Client: A phenylalanine, the first of an adjacent pair, stands out in this site on the alkaline-shock protein from Anaerobacillus. We have a helical minibinder against it.

Target: MLKKGLEYGTVYIFDEVIKLITKVAITEIEGVESSSSLIKGNFFKTLKGNYRSINVNCESCDSVCVDVTVGIYYGKNIPQVIKELQEAIKNHIEIFTGFQVEEINVLVNEIIIEE

Starting binder: RIREILKELEELAEEARESASTEEDIEFARKILKIFNQLIFELHEAEERGEEIEEEIDEMALELLDKVIEVLIEIVRRRRRAEEEEEEEEEEDN

This is the structural model for those sequences.
């Protein structure tokens, strides 16, 4: 759960919201797949499975660090795809939540080869 | 109640899908995420109380999750397209 300080109080945002925004960015960028396991079951199990590879930290009042693990399709311009993904994640989080993104770490744990 | 929150989120997602204004897109996205945050809160509270979530409610939430992601993707794509149009207009003067 993330915390943002405001003039009159604190807003708390669950990590699941940040992870949802990150998932949107992954889906938006062509050639990237979530490395989260597919877990079928109830709503919480689905969220945990889809977001387990996403770690969210807050070092300051409204600062966010996101660690995400993805697979990238073979043949893509990997440095460019990662850059586009990082920009999308940062932009969406800052615009939609008001949290400032300090850093986004992308770990590529799989190169996906289509049959 | 969780069912009421799901209904509100679904209605907002449908309203956002029909919107043509990029300025309203940010407000729609923020509202959707706020209500999604409320849903997560209620589900965590129910789980901590040891309450069983009705299978119907769980299925509604799963379907709505997919719809919410789809709407947010549409919103971000509309914003990207609008930014590209602004850049193209600036380049036309050259």
């Amino acid at each position: 759960m993330l915390k943002k300080g405001l003039e009159y109080g604190t807003v708390y945002i669950f990590d699941e919201v940040i992870k949802l925004i990150t998932k949107v960015a992954i889906t938006e960028i062509e050639g990237v797949e979530s490395s989260s396991s597919l877990i079928k079951g109830n709503f919480f199990k689905t969220l945990k499975g889809n977001y387990r590879s996403i770690n969210v930290n807050c070092e300051s009042c409204d600062s966010v660090c996101v660690d995400v693990t993805v697979g990238i399709y073979y043949g893509k311009n990997i440095p460019q795809v990662i850059k586009e993904l990082q920009e999308a994640i940062k932009n969406h989080i800052e615009i939609f939540t008001g949290f400032q993104v300090e850093e986004i770490n992308v770990l590529v744990n799989e190169i996906i080869i289509e049959e | 109640r969780i069912r009421e929150i799901l209904k509100e989120l679904e209605e907002l997602a449908e309203e956002a899908r029909e919107s043509a204004s990029t300025e309203e897109d940010i407000e729609f996205a923020r509202k959707i995420l706020k209500i999604f945050n409320q849903l997560i809160f209620e589900l965590h509270e129910a789980e901590e109380r040891g309450e069983e979530i009705e299978e119907e409610i769980d299925e509604m939430a799963l379907e709505l999750l997919d719809k919410v992601i789809e709407v947010l993707i549409e919103i971000v794509r509309r914003r990207r397209r609008a930014e590209e149009e602004e850049e193209e207009e600036e380049e036309e003067d050259n």

Consultant: That is the target's Phe43. All structures and binding effects here are inferred by computation, not observed. Mutations and numbered positions refer to the binder, and three-letter residues to the target unless stated otherwise. The parent is the best design so far.

Client: Take I26Y, L33I and A61Y. The originals touch Ile95, the Val17/Ile21/Phe96 cluster and Phe43, respectively.

Consultant: Predicted affinity is about level. Position 33 keeps its partners, and the tyrosines add Phe96 and Leu47, but contacts lost elsewhere may cancel that.

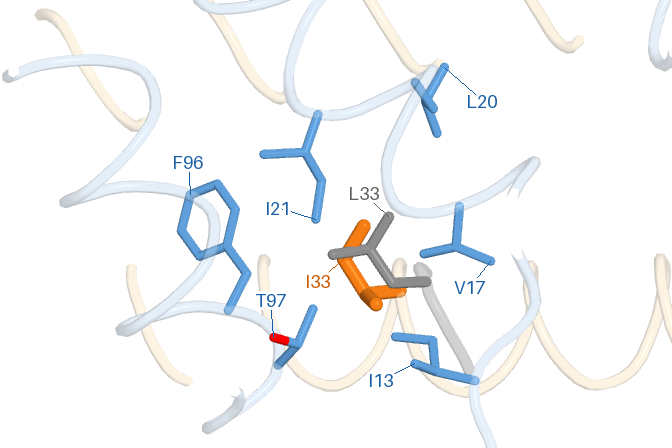
L33I beside Val17, Ile21 and Phe96, with the old side chain gray, the new one orange and target residues blue. Only one of the repeated predictions is pictured each time, with dashes for its possible hydrogen bonds; the discussion ignores those that don't recur across predictions.

Client: What about L65G, L72R and R77S? The leucines cover Phe43/Leu47 and Leu20/Val24, while the arginine grazes Thr27.

Consultant: The design ranks far worse, with no reliable placement. Removing one leucine and putting a charge in place of the other probably spoils the hydrophobic face.

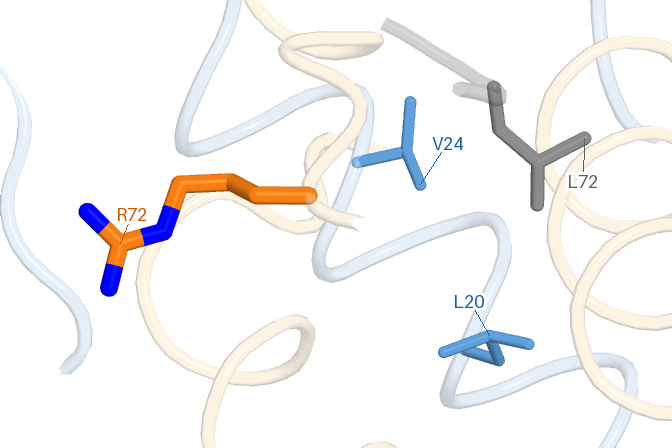
L72R laid onto the parent's pose, near Leu20 and Val24.

Client: And A29P, R30L and F41S? Positions 29 and 30 contact Phe96, the arginine hydrogen-bonds to Ile95's backbone, and 41 meets Phe14.

Consultant: These are predicted to destabilize the complex. The ring contacts persist, but the hydrogen bond goes, and proline may strain the helix.

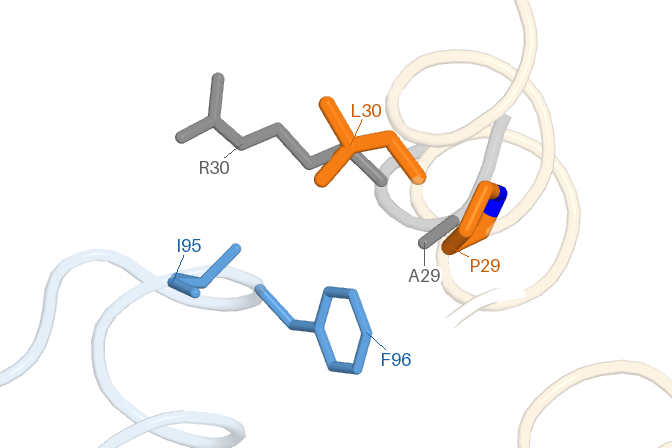
R30L and A29P near Ile95 and Phe96.

Client: Consider N37M, D58M and R79Y. The asparagine touches Val17 and hydrogen-bonds to the backbone of Tyr12 and Phe14. The aspartate touches Asn42 and Phe43, bonding to the latter's backbone. The arginine brushes Ile95.

Consultant: Predicted affinity is far lower, and no dependable pose emerges. Methionine cannot reproduce either set of hydrogen bonds, a plausible cause.

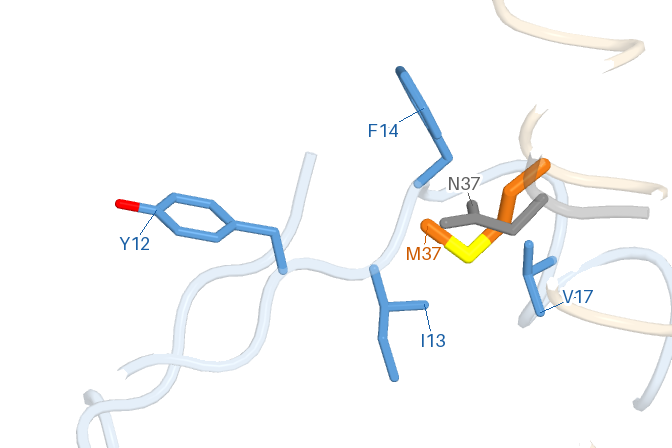
N37M beside Tyr12, Phe14 and Val17.

Client: How about A29G, D58L and L62V, at residues touching Phe96, Asn42/Phe43 and Phe43/Thr46?

Consultant: The ranking hardly moves. Glycine only skims Phe96, while leucine and valine retain just Phe43. The backbone bond from position 58 appears dispensable.

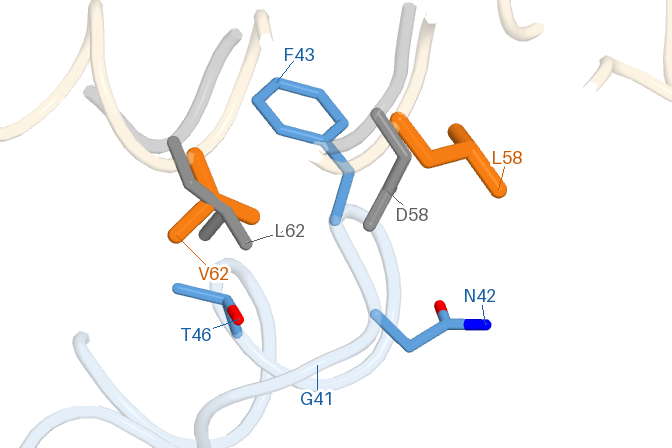
L62V and D58L near Asn42, Phe43 and Thr46.

Client: Then N37W, V76G and R79T? Position 37 holds the Tyr12/Phe14 backbone, 76 rests against Glu28, His92 and Phe96, and 79 grazes Ile95.

Consultant: This underperforms badly in silico, without a credible pose. Tryptophan may crowd the backbone, while glycine removes packing and tends to weaken helices.

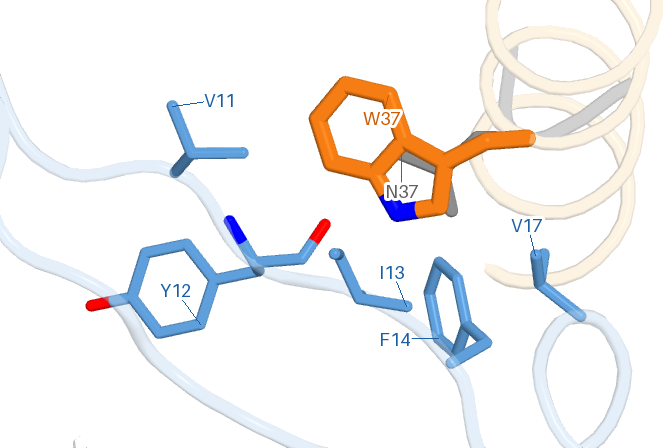
N37W beside Tyr12, Ile13, Phe14 and Val17.

Client: What of H44Y, E47R and I73T? The histidine contacts Phe14 and Phe44, the glutamate Phe44, and the isoleucine Val24 and Thr27.

Consultant: The set is computed to be roughly neutral. Tyrosine keeps both rings and hydrogen-bonds to Glu16, but looser contacts at 47 and 73 may offset that.

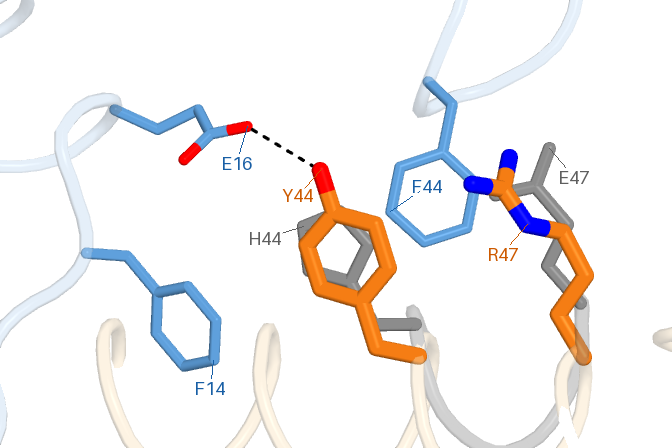
H44Y and E47R near Phe14, Glu16 and Phe44.

Client: Suppose H44Y and E47R, by Phe14 and Phe44, come with I69E, whose isoleucine touches Leu20.

Consultant: That outperforms the parent in silico, and all three carry forward. Tyrosine again bonds to Glu16. The glutamate keeps Leu20, forms a salt bridge with Lys23 and hydrogen-bonds to Tyr51. It seems to suit this polar rim, though the previous design also differs at 73.

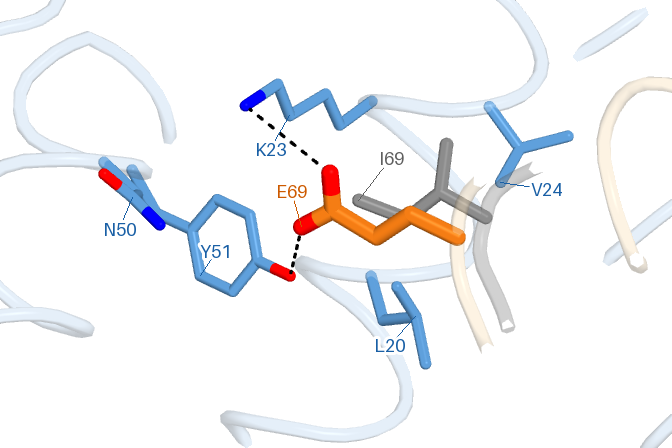
I69E near Leu20, Lys23 and Tyr51.

Client: Now I40L, L62I and I73V. These residues meet Phe14/Glu16/Phe43, Phe43/Thr46 and Val24/Thr27.

Consultant: They are predicted to stabilize the complex, giving a new parent. All three keep their partners, so the contacts don't explain the gain; a subtly better fit might.

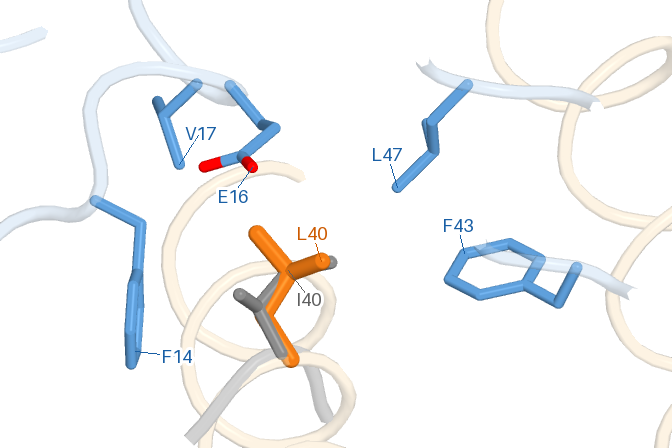
I40L among Phe14, Glu16 and Phe43.

Client: What happens with R30Q, F41Y and L72Y? The originals engage Ile95/Phe96, Phe14 and Leu20/Val24.

Consultant: The combination is computed to be strongly unfavorable. Positions 30 and 41 keep their contacts, but the tyrosine at 72 leaves Leu20 for Ile21 and Phe96, retaining Val24. Nearby contacts with Thr27 and Glu28 disappear, suggesting that its bulk displaces the helix.

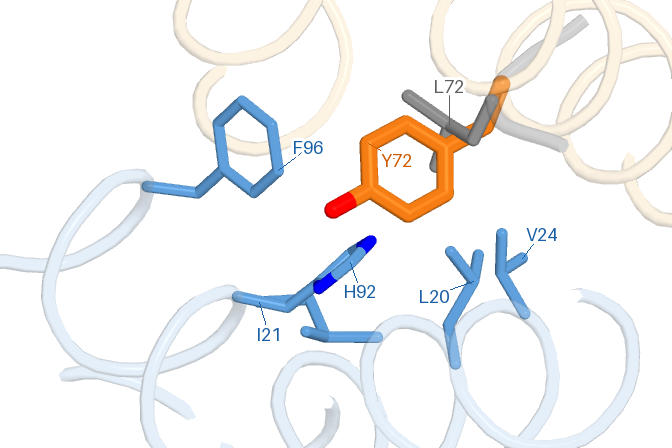
L72Y among Leu20, Ile21, Val24 and Phe96.

Client: And L40I, R77E and R80K? The leucine touches Phe14, Glu16 and Phe43. The first arginine hydrogen-bonds to Thr27's backbone, and the second pairs with Glu28.

Consultant: Predicted affinity is lower. Isoleucine misses Phe43, glutamate makes no lasting contact and lysine barely reaches Glu28. Any of these losses could contribute.

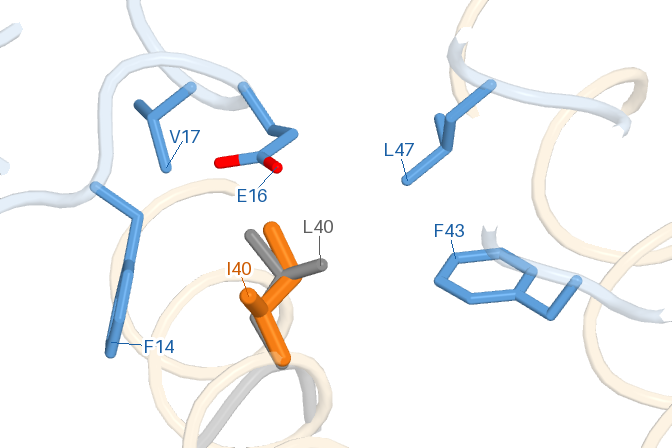
L40I near Phe14, Glu16 and Phe43.

Client: Take E45S, V73T and E88G. Only the valine has steady partners, Val24 and Thr27.

Consultant: It ranks about the same. Threonine keeps only Thr27, and the other two stay uninvolved. Position 73 apparently accepts a small polar group.

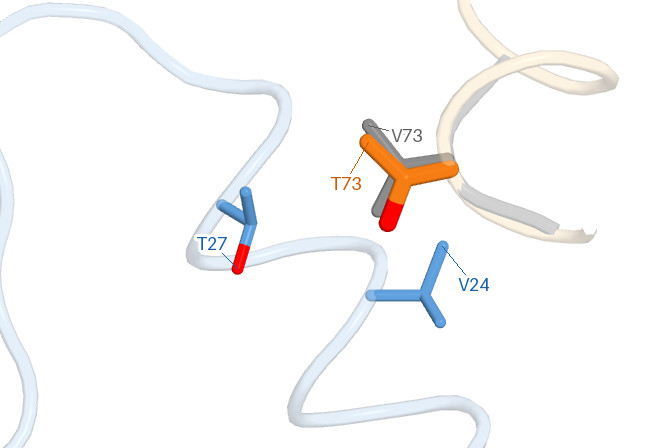
V73T beside Val24 and Thr27.

Client: How do F41H, V68T and E92G fare? The phenylalanine contacts Phe14, the valine brushes Leu20, and the glutamate has no stable partner.

Consultant: Predicted affinity is essentially unchanged, as are the contacts. Histidine's ring seems an adequate stand-in against Phe14.

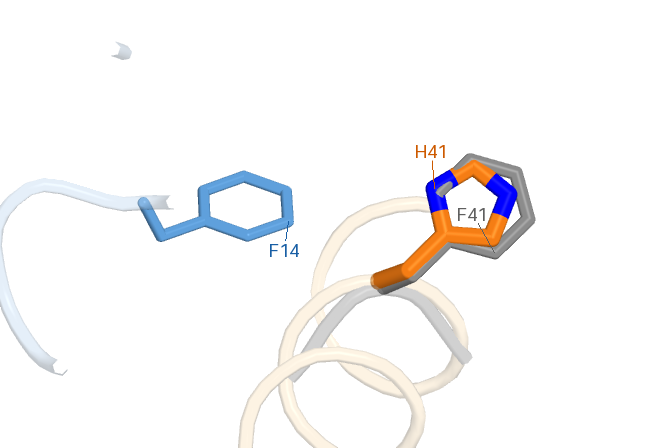
F41H beside Phe14.

Client: Consider N37I, D58F and R80K, replacing backbone bonds to Tyr12/Phe14 and Phe43, and the Glu28 salt bridge.

Consultant: These are predicted to destabilize the complex severely, leaving its pose uncertain. Since 58 tolerates leucine in an earlier design, I suspect the lost asparagine most.

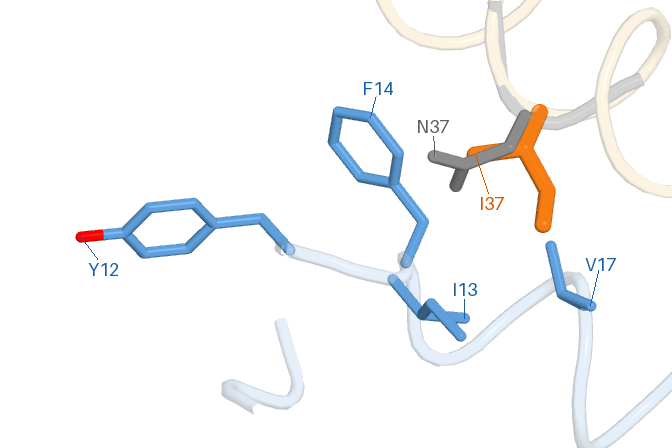
N37I laid onto the parent's pose, near Tyr12, Phe14 and Val17.

Client: What about I26A, N37E and V73R? The originals engage Ile95, the Tyr12/Phe14 backbone and Val24/Thr27.

Consultant: This ranks far worse, with no trustworthy arrangement. Glutamate is polar, but it is longer than asparagine and cannot donate hydrogen bonds as the amide does. The other mutations may add to the cost.

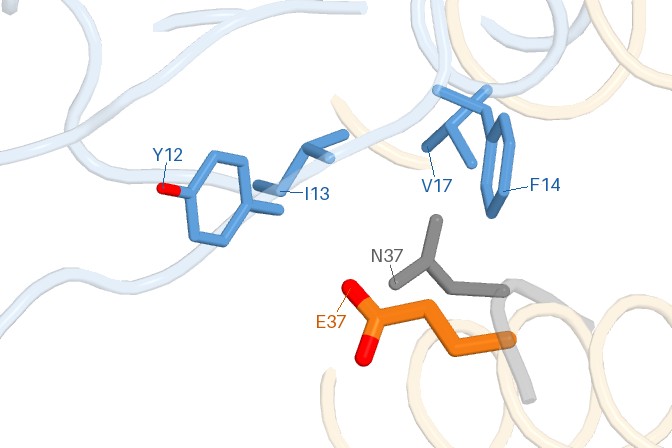
N37E superimposed on the parent's pose, near Tyr12, Phe14 and Val17.

Client: And F41Y, R47L and L72I, at residues contacting Phe14, Phe44 and Leu20/Val24?

Consultant: The design underperforms in silico. Those contacts survive, but positions 73 and 77 lose Thr27. Isoleucine's branching may shift the helix, although F41Y also accompanies both mutations at 72 that lose Thr27.

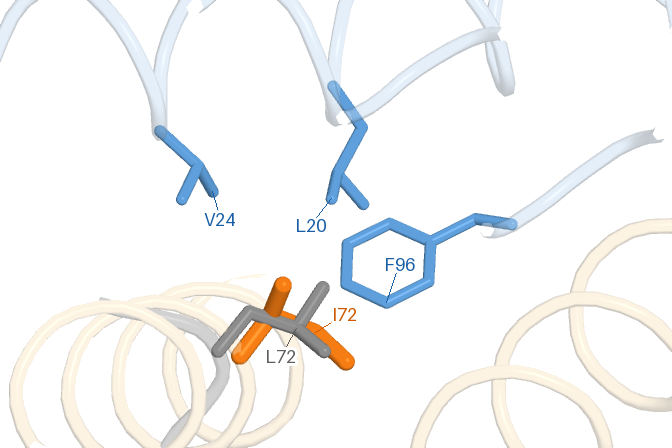
L72I near Leu20, Val24 and Phe96.

Client: Take N37F, D58L and V76I. The first two originals bond to the Tyr12/Phe14 and Phe43 backbones; the valine touches Val24, Glu28, His92 and Phe96.

Consultant: Predicted affinity is much lower. Isoleucine keeps all four partners and leucine touches Phe43, while phenylalanine lies against Ile13 and Val17 without the backbone bonds. That again points to 37, though it never changes alone.

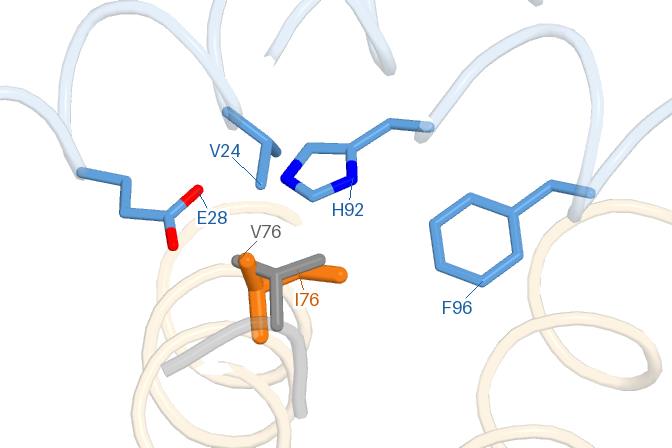
V76I among Val24, Glu28, His92 and Phe96.

Client: Which design is best overall?

Consultant: The one carrying I40L, H44Y, E47R, L62I, I69E and I73V. It ranks far better than the start, with a confidently predicted interface.

Final binder: RIREILKELEELAEEARESASTEEDIEFARKILKIFNQLLFELYEARERGEEIEEEIDEMAIELLDKVEEVLVEIVRRRRRAEEEEEEEEEEDN

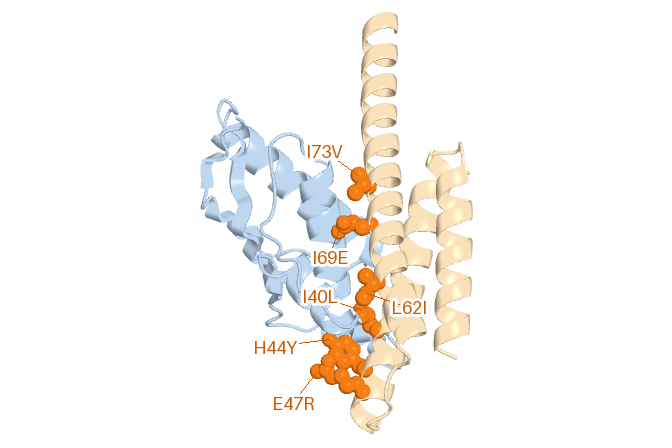
The final complex, with the target pale blue, the binder pale orange and mutated side chains as orange spheres.

Client: So what does this target want?

Consultant: The predictions favor a hydrophobic face with well-placed polar anchors. Above all, they favor the binder's Asn37 against the Tyr12/Phe14 backbone, as every design replacing it ranks far worse. Aliphatic residues at 33, 40, 62, 65, 72 and 76 cover the patch running from Phe43 past Val17, Leu20 and Val24 to Phe96, with leucine preferred at 72.

Around the edge, the best model has tyrosine at 44 bonding to Glu16, and arginines at 30, 77 and 80 holding Ile95, Thr27 and Glu28. Glutamate suits 69, although its Lys23 salt bridge is absent from the final model. Positions 58 and 73 allow some variation. The predictions argue against bulk or charge at 72, glycine at 65 or 76, and proline at 29, each judged only alongside other mutations.